# Designing a minibinder for the bacterial ribonuclease P protein

The target is the protein component of bacterial ribonuclease P, the enzyme that trims the 5′ leader from precursor tRNA. Its binding site spans a β-sheet face, neighboring helices and loops, and mixes hydrophobic, polar and basic side chains.

Target sequence: MKSIYRLKKNYQYNYVYKHSQSVADNYFVLLYTKSNVKQTKFGFSVSKKFGHAVQRNRIRRQMKAAVSGLIDEVKCGYNAIFIPRKSEPYDYATIVDSFRKLLARAEMLQ

Starting binder, 72 residues with three helices: QEPPENLTPDEKADLILILHDLLLERGLADESLAGETQAAYARRILELAEAEPDPDPEVIEAARRMLRQFEQ

Predicted structure:
Amino acid sequence: MKSIYRLKKNYQYNYVYKHSQSVADNYFVLLYTKSNVKQTKFGFSVSKKFGHAVQRNRIRRQMKAAVSGLIDEVKCGYNAIFIPRKSEPYDYATIVDSFRKLLARAEMLQ
Amino acid sequence: QEPPENLTPDEKADLILILHDLLLERGLADESLAGETQAAYARRILELAEAEPDPDPEVIEAARRMLRQFEQ
């Protein structure tokens, strides 16, 4: 995932947590807010209760890949965070389907 | 006193997931928070939960934790 699409710093995450709205399904919570920066950026937060370090690193990689595959469908001008829920083991197709539906509900799809 | 402000992004995710998971489990899930910040959502849930004839203390505590963390 290109770094221009990434939230990188804690202060960027903290801004989203303070100002965001959210939508959720059984698999993920999406936090989103409009930003004064034109390029939309995504962060990923994974609770320690999600699983062990290997499991948390795997879901982070899968989420980044899912966003990279959808990025051309996403509107500009947002900051957002995906948070995985404690759910059944994810396959990649389920992640992409959930992300697209949540982004649509957030009105972040073109 | 000063609110806590040293939670990591992953720890803030815990607070959000606790409330969302409780609401889903209770069949009270509002899958949309459109038009509300996390603090405003937590306050609205707290008010609704406190108005119930048999208030759920777990929902109330989860909403209060979110409110303390995300309210300015």

Binder helix 1 supplies most of the starting interface, running past target Tyr17, Val29, Arg60, Ile83 and Arg85. Every structure and binding effect here comes from computational prediction, not measurement. Each design makes substitutions in the best binder so far, called the incumbent, and is compared with it.

## Design 1: E36M

Q: Does E36M weaken the interaction between the binder and the target?

A: No, the predicted interaction is essentially unaffected. Whether glutamate or methionine, this binder loop residue only grazes target Ser20 and Gln21, which may be why its charge matters so little. The starting binder remains the incumbent.

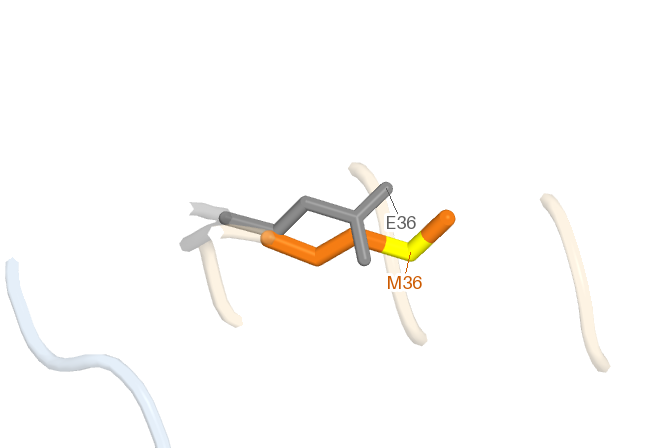
Close-up of E36M, with the old side chain gray and the new one orange; target residues are blue in close-ups, but none is near enough to appear here. Here and below, any dashes link polar atoms that lie close in one sampled model; the description keeps to bonds found in a majority of the models.

## Design 2: L24N

Q: Would the L24N variant outcompete the incumbent for the target?

A: Plausibly not; they are predicted to be evenly matched. Binder Leu24, on helix 1, brushes target Asn26 and Arg85, while asparagine makes no lasting contact. The leucine seems to contribute little that could be lost. L24N is not kept.

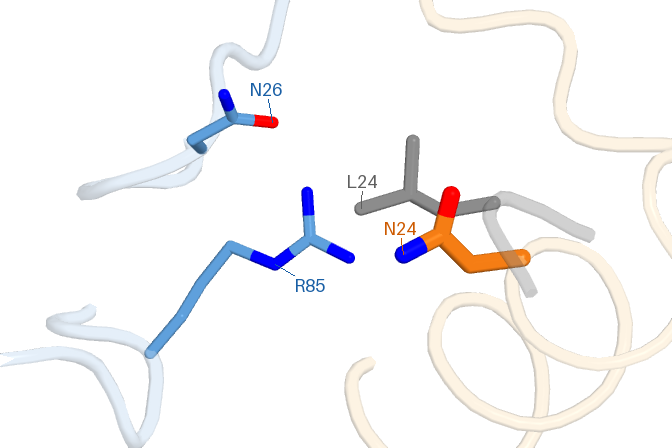
L24N beside target Asn26 and Arg85.

## Design 3: T37S

Q: How would binding shift if the binder took on T37S?

A: It is predicted to strengthen. Binder Thr37, in the loop before helix 2, rests against target His19. Serine keeps the hydroxyl, drops the methyl group and only skims target Lys18 and Ser20. Elsewhere, binder Ile16 trades target Leu31 for Ile83. These contacts do not readily explain the gain. T37S is carried forward in the new incumbent.

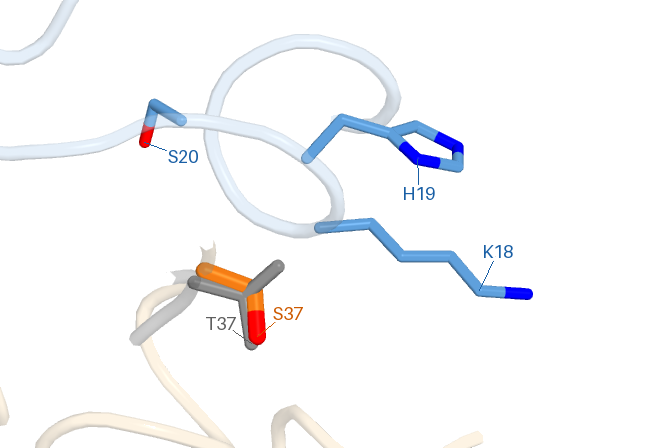
T37S with target Lys18, His19 and Ser20.

## Design 4: H20F

Q: Does H20F weaken the interaction?

A: Yes, the modelled interaction weakens greatly. Binder His20, on helix 1, lies against target Val29 and has a backbone-mediated hydrogen bond with target Arg85. Phenylalanine touches target Ala24 as well as Val29, but the bond disappears. Its larger, nonpolar ring may disturb how the helix sits. The incumbent stands.

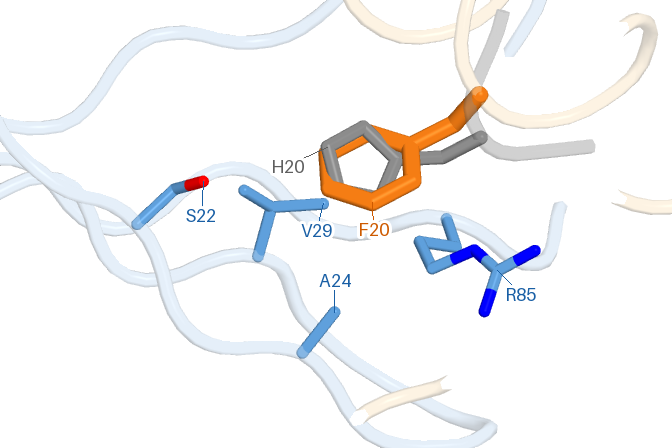
H20F among target Ser22, Ala24, Val29 and Arg85.

## Design 5: D10E

Q: Would the D10E variant outcompete the incumbent?

A: No, it is expected to lose. Binder Asp10, early in helix 1, nestles against target Val46, hydrogen-bonds to its backbone and forms a salt bridge with target Arg60. Glutamate retains only a faint contact with Val46. Since the charge is unchanged, the extra methylene probably misplaces the carboxylate. The binder keeps Asp10.

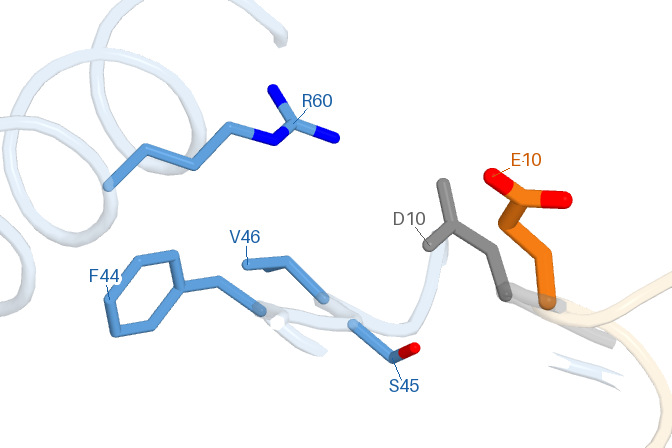
D10E with target Phe44, Ser45, Val46 and Arg60.

## Design 6: P9Y

Q: How would binding shift with P9Y?

A: It is predicted to weaken sharply. Binder Pro9, at the start of helix 1, fits against target Asn10 and Tyr13, and its backbone hydrogen-bonds to target Tyr17. The new tyrosine contacts both target tyrosines but loses that bond, and binder Ala13 loses its own bond to Tyr17. Compact, rigid proline seems to seat this end of the helix better, and it stays.

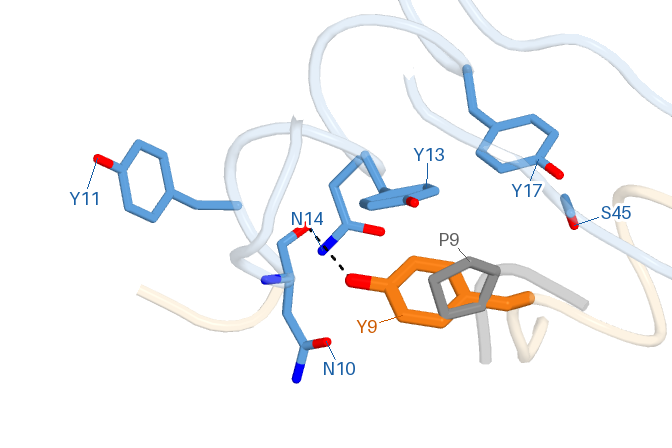
P9Y among target residues including Asn10, Tyr13 and Tyr17.

## Design 7: L24E

Q: Does L24E weaken the interaction?

A: No, the predicted interaction tightens. Binder Leu24 scarcely reaches target Arg85, whereas glutamate forms a salt bridge with it. Neutral asparagine brought no benefit here, so the gain probably reflects negative charge and reach more than polarity alone. L24E joins T37S in the incumbent.

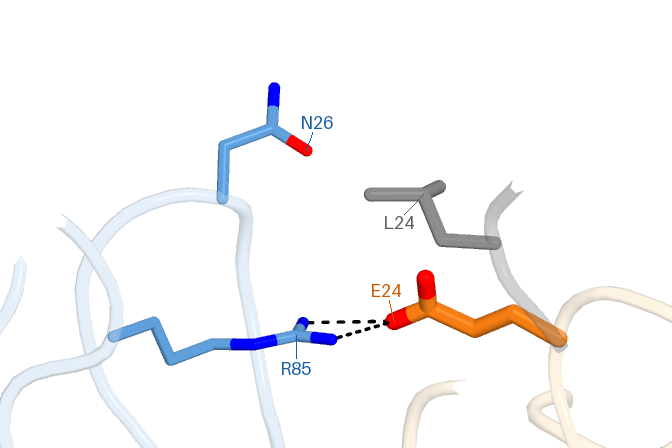
L24E beside target Asn26 and Arg85.

## Design 8: A13V/E31R

Q: Would the A13V/E31R variant outcompete the incumbent?

A: No, it is predicted to lose. Binder Ala13, on helix 1, sits against target Ser45 and Ile83. Valine keeps these contacts and leans on target Tyr17, but loses the backbone hydrogen bond to it. In the binder loop, Glu31 has no stable partner, while arginine brings positive charge near target Arg105. Crowding, repulsion or both could be responsible. Neither substitution is kept.

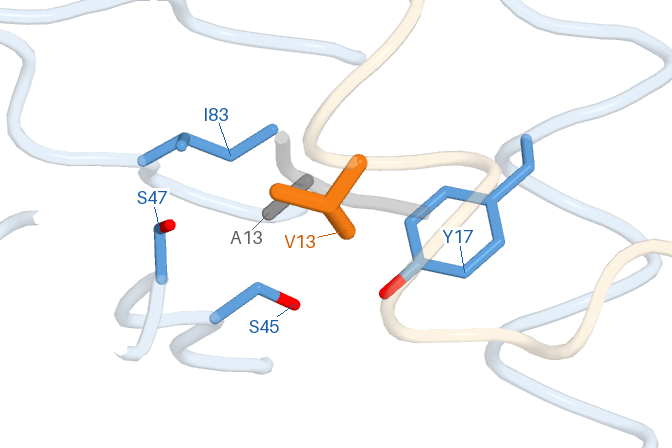
A13V with target Tyr17, Ser45, Ser47 and Ile83.

## Design 9: K12E/F70Y

Q: How would binding shift if the binder took on K12E/F70Y?

A: It is expected to weaken greatly. In the incumbent, Lys12 on helix 1 and Phe70 on helix 3 both press against target Tyr17, and the lysine hydrogen-bonds to target Asn14. The variant cannot be placed reliably on the target, so there are no new contacts to interpret, and this design cannot separate the two effects. The incumbent stands.

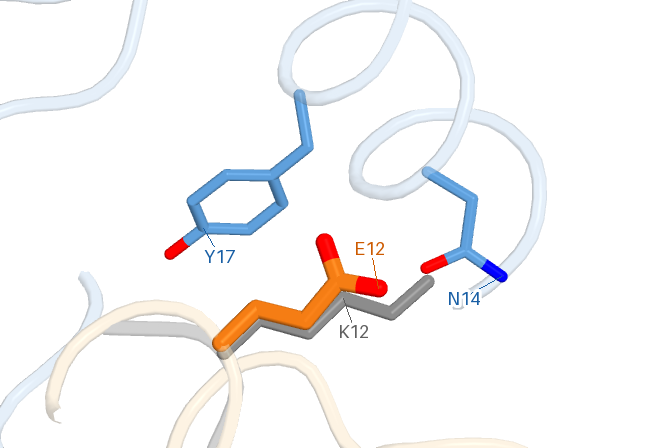
K12E beside target Asn14 and Tyr17.

## Design 10: K12E

Q: Does K12E alone weaken the interaction?

A: Yes, the computed interaction is far weaker. Glutamate still lies against target Tyr17 but loses the hydrogen bond to target Asn14, plausibly because a carboxylate cannot replace lysine as a donor. K12E is thus enough for a large predicted loss without F70Y. The binder keeps Lys12.

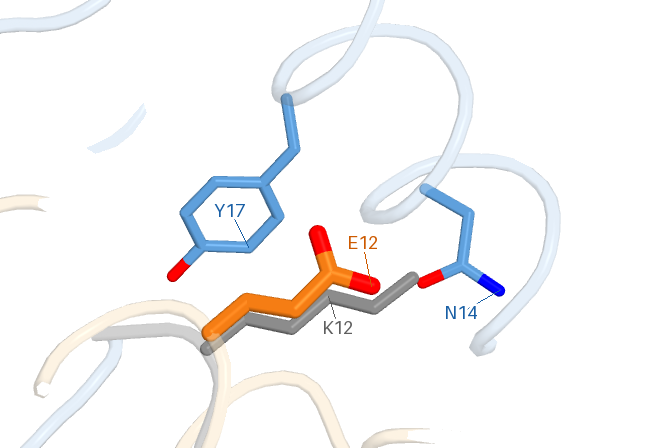
K12E with target Asn14 and Tyr17.

## Design 11: D10E/Q69Y

Q: Would the D10E/Q69Y variant outcompete the incumbent?

A: No, the prediction is that it would lose. Glutamate at binder position 10 again gives up the hydrogen bond to target Val46 and the salt bridge with target Arg60. Binder position 69, on helix 3, has no persistent contact before or after. D10E is the likelier cause, given its result alone. Both substitutions are dropped.

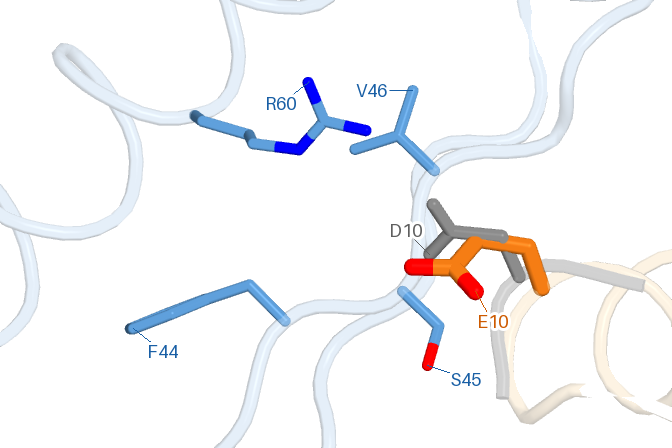
D10E near target Phe44, Ser45, Val46 and Arg60.

## Design 12: D10E

Q: How would binding shift with D10E alone, now that the incumbent carries L24E?

A: It is predicted to weaken greatly. Glutamate only brushes target Val46, Ser47 and Arg60, reproducing neither the hydrogen bond nor the salt bridge of aspartate. Binder Asp14 also loses a salt bridge with target Lys49. Side-chain length again appears decisive, and the incumbent is unchanged.

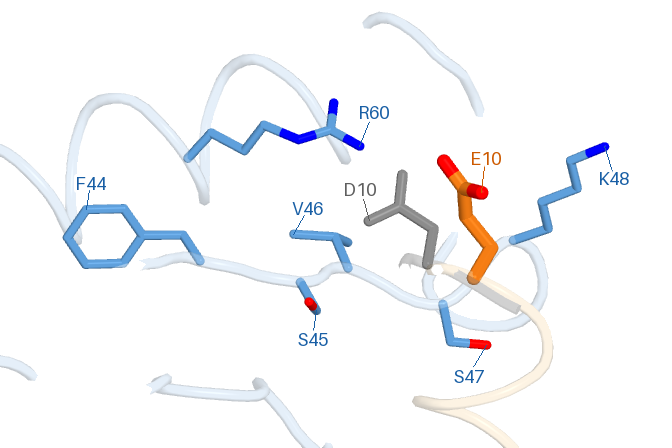
D10E among target residues including Val46, Ser47 and Arg60.

## Design 13: A13L/E36M

Q: Does A13L/E36M weaken the interaction?

A: Yes, the predicted interaction weakens severely, and no dependable bound arrangement emerges. Binder Ala13 normally tucks against target Ser45 and Ile83, while binder Glu36 is peripheral. E36M was neutral in the starting binder, so suspicion falls on the bulk of leucine, though A13L is not tested alone. Neither is kept.

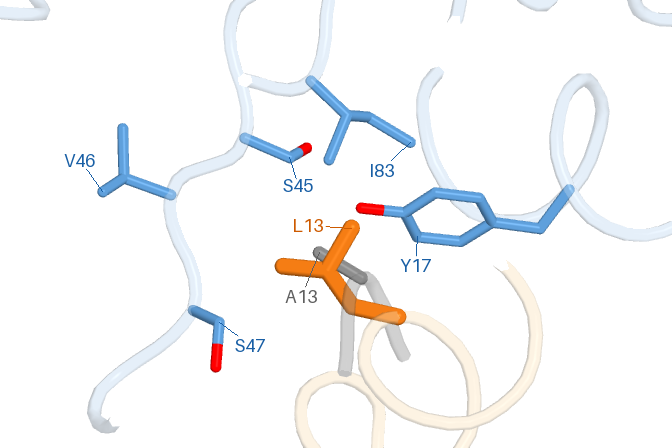
A13L with target Tyr17, Ser45, Val46, Ser47 and Ile83.

## Design 14: H20F

Q: Would H20F, added to T37S/L24E, outcompete the incumbent?

A: No, it is expected to lose by a wide margin. Here binder His20 hydrogen-bonds to target Ser22 and contacts target Val29. Phenylalanine keeps Val29 and adds target Ala24 but forfeits the bond, and binder Ile16 loses touch with target Ile83. The ring again seems a poor fit. The incumbent stands.

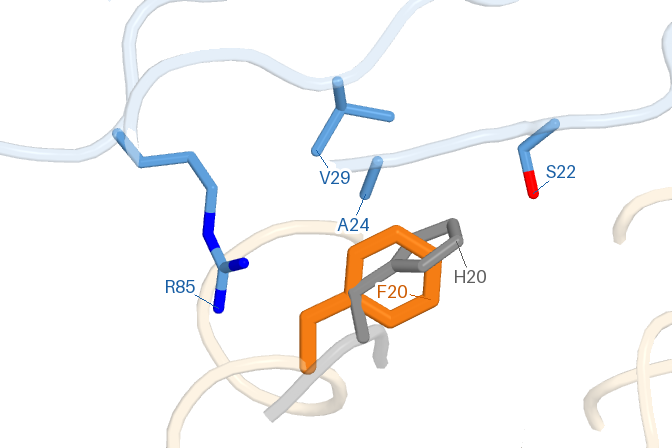
H20F with target Ser22, Ala24, Val29 and Arg85.

## Design 15: K12L

Q: How would binding shift if the binder took on K12L?

A: Predicted binding falls steeply. Like glutamate, leucine preserves contact with target Tyr17 but not the hydrogen bond to target Asn14. Binder Asp10 also loses its hold on target Val46 and Arg60. Hydrophobic contact alone seems unable to replace lysine's charged amino group, so the binder keeps Lys12.

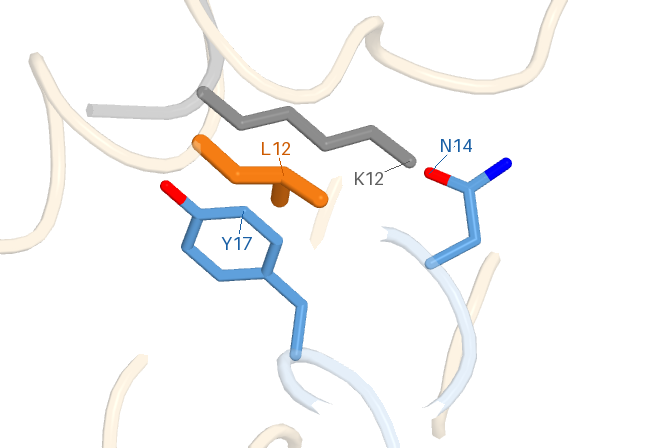
K12L beside target Asn14 and Tyr17.

## Design 16: H20V/Y41K

Q: Does H20V/Y41K weaken the interaction?

A: No, the modelled interaction tightens. Valine at binder position 20 keeps the contact with target Val29 but gives up histidine's hydrogen bond to target Ser22. On binder helix 2, Lys41 now bonds to that serine, which Tyr41 only grazed. The pair may divide histidine's two jobs between them, though neither can be credited separately. Both enter the incumbent.

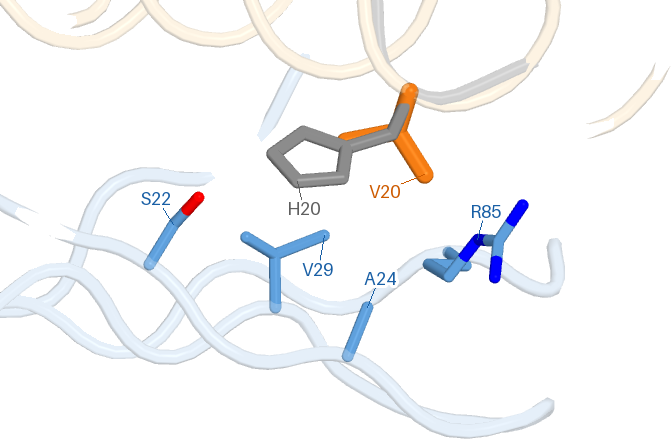
H20V among target Ser22, Ala24, Val29 and Arg85.

## Design 17: K12E/V20F

Q: Would the K12E/V20F variant outcompete the incumbent?

A: No, it is predicted to lose. Binder Glu12 stays against target Tyr17 but lacks lysine's bond to target Asn14. Binder Phe20 spreads over target Ser22, Ala24 and Val29, where valine meets only Val29, yet the broader contact does not rescue the design. Both new residues fared poorly alone, so either may contribute. Neither is kept.

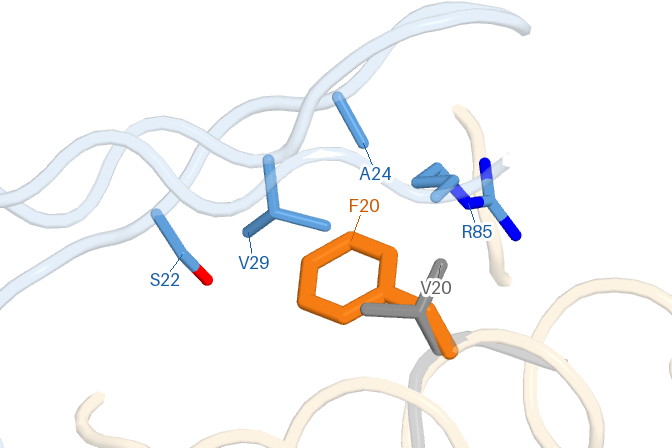
V20F with target Ser22, Ala24, Val29 and Arg85.

## Design 18: E36M/F70Y

Q: How would binding shift with E36M/F70Y?

A: It is expected to weaken greatly, and the variant finds no reliable position on the target. In the incumbent, Glu36 hardly meets the target, while Phe70 rests on target Tyr17. Since E36M was neutral earlier, tyrosine's added hydroxyl is the likelier problem, but no design isolates F70Y. The incumbent stands.

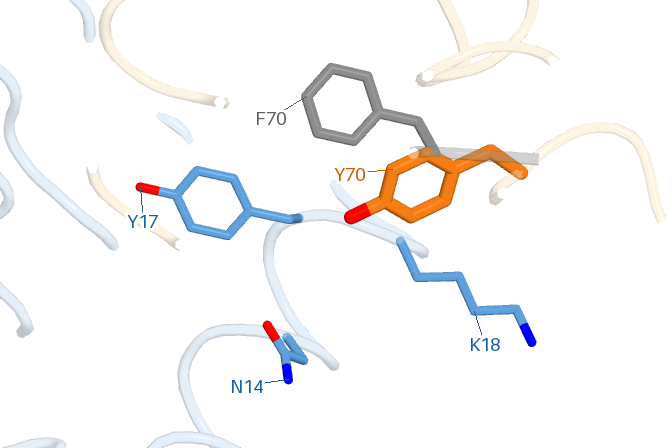
F70Y beside target Asn14, Tyr17 and Lys18.

## The final design

The best design carries H20V/L24E/T37S/Y41K. It is predicted to bind far better than the starting binder, and its interface is modelled with confidence.

Final sequence: QEPPENLTPDEKADLILILVDLLEERGLADESLAGESQAAKARRILELAEAEPDPDPEVIEAARRMLRQFEQ

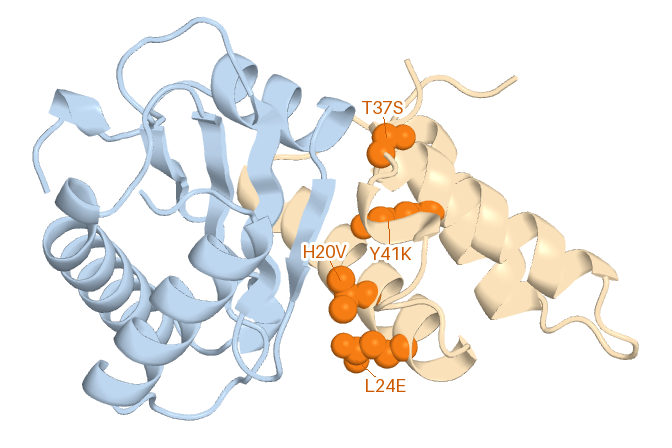
The whole final complex, with the target pale blue, the binder pale orange and the side chains that differ from the start as orange spheres.

## What this target wants from a binder

The predictions favor a closely seated helix 1. Near its start, they prefer compact Pro9 against target Asn10 and Tyr13, short, acidic Asp10 for target Val46 and Arg60, and Lys12 to donate a hydrogen bond to target Asn14. Binder Ala13 and Phe70, both contacting target Tyr17, also appear worth keeping, though that evidence comes from paired substitutions. Binder Ile16 and Leu17 add hydrophobic contact and Asp14 and Asp21 add polar bonds, but these four are untested.

Farther along, the predictions favor glutamate at binder position 24 to pair with target Arg85. They also favor small, hydrophobic Val20 on target Val29 in combination with Lys41 bonding to target Ser22. Serine is preferred to threonine at binder position 37, for reasons the contacts leave unclear.

They argue against lengthening the acid at binder position 10, removing the donor at 12, or placing tyrosine at 9 or phenylalanine at 20. Less certainly, they disfavor extra bulk at 13, a hydroxyl at 70 and positive charge near target Arg105.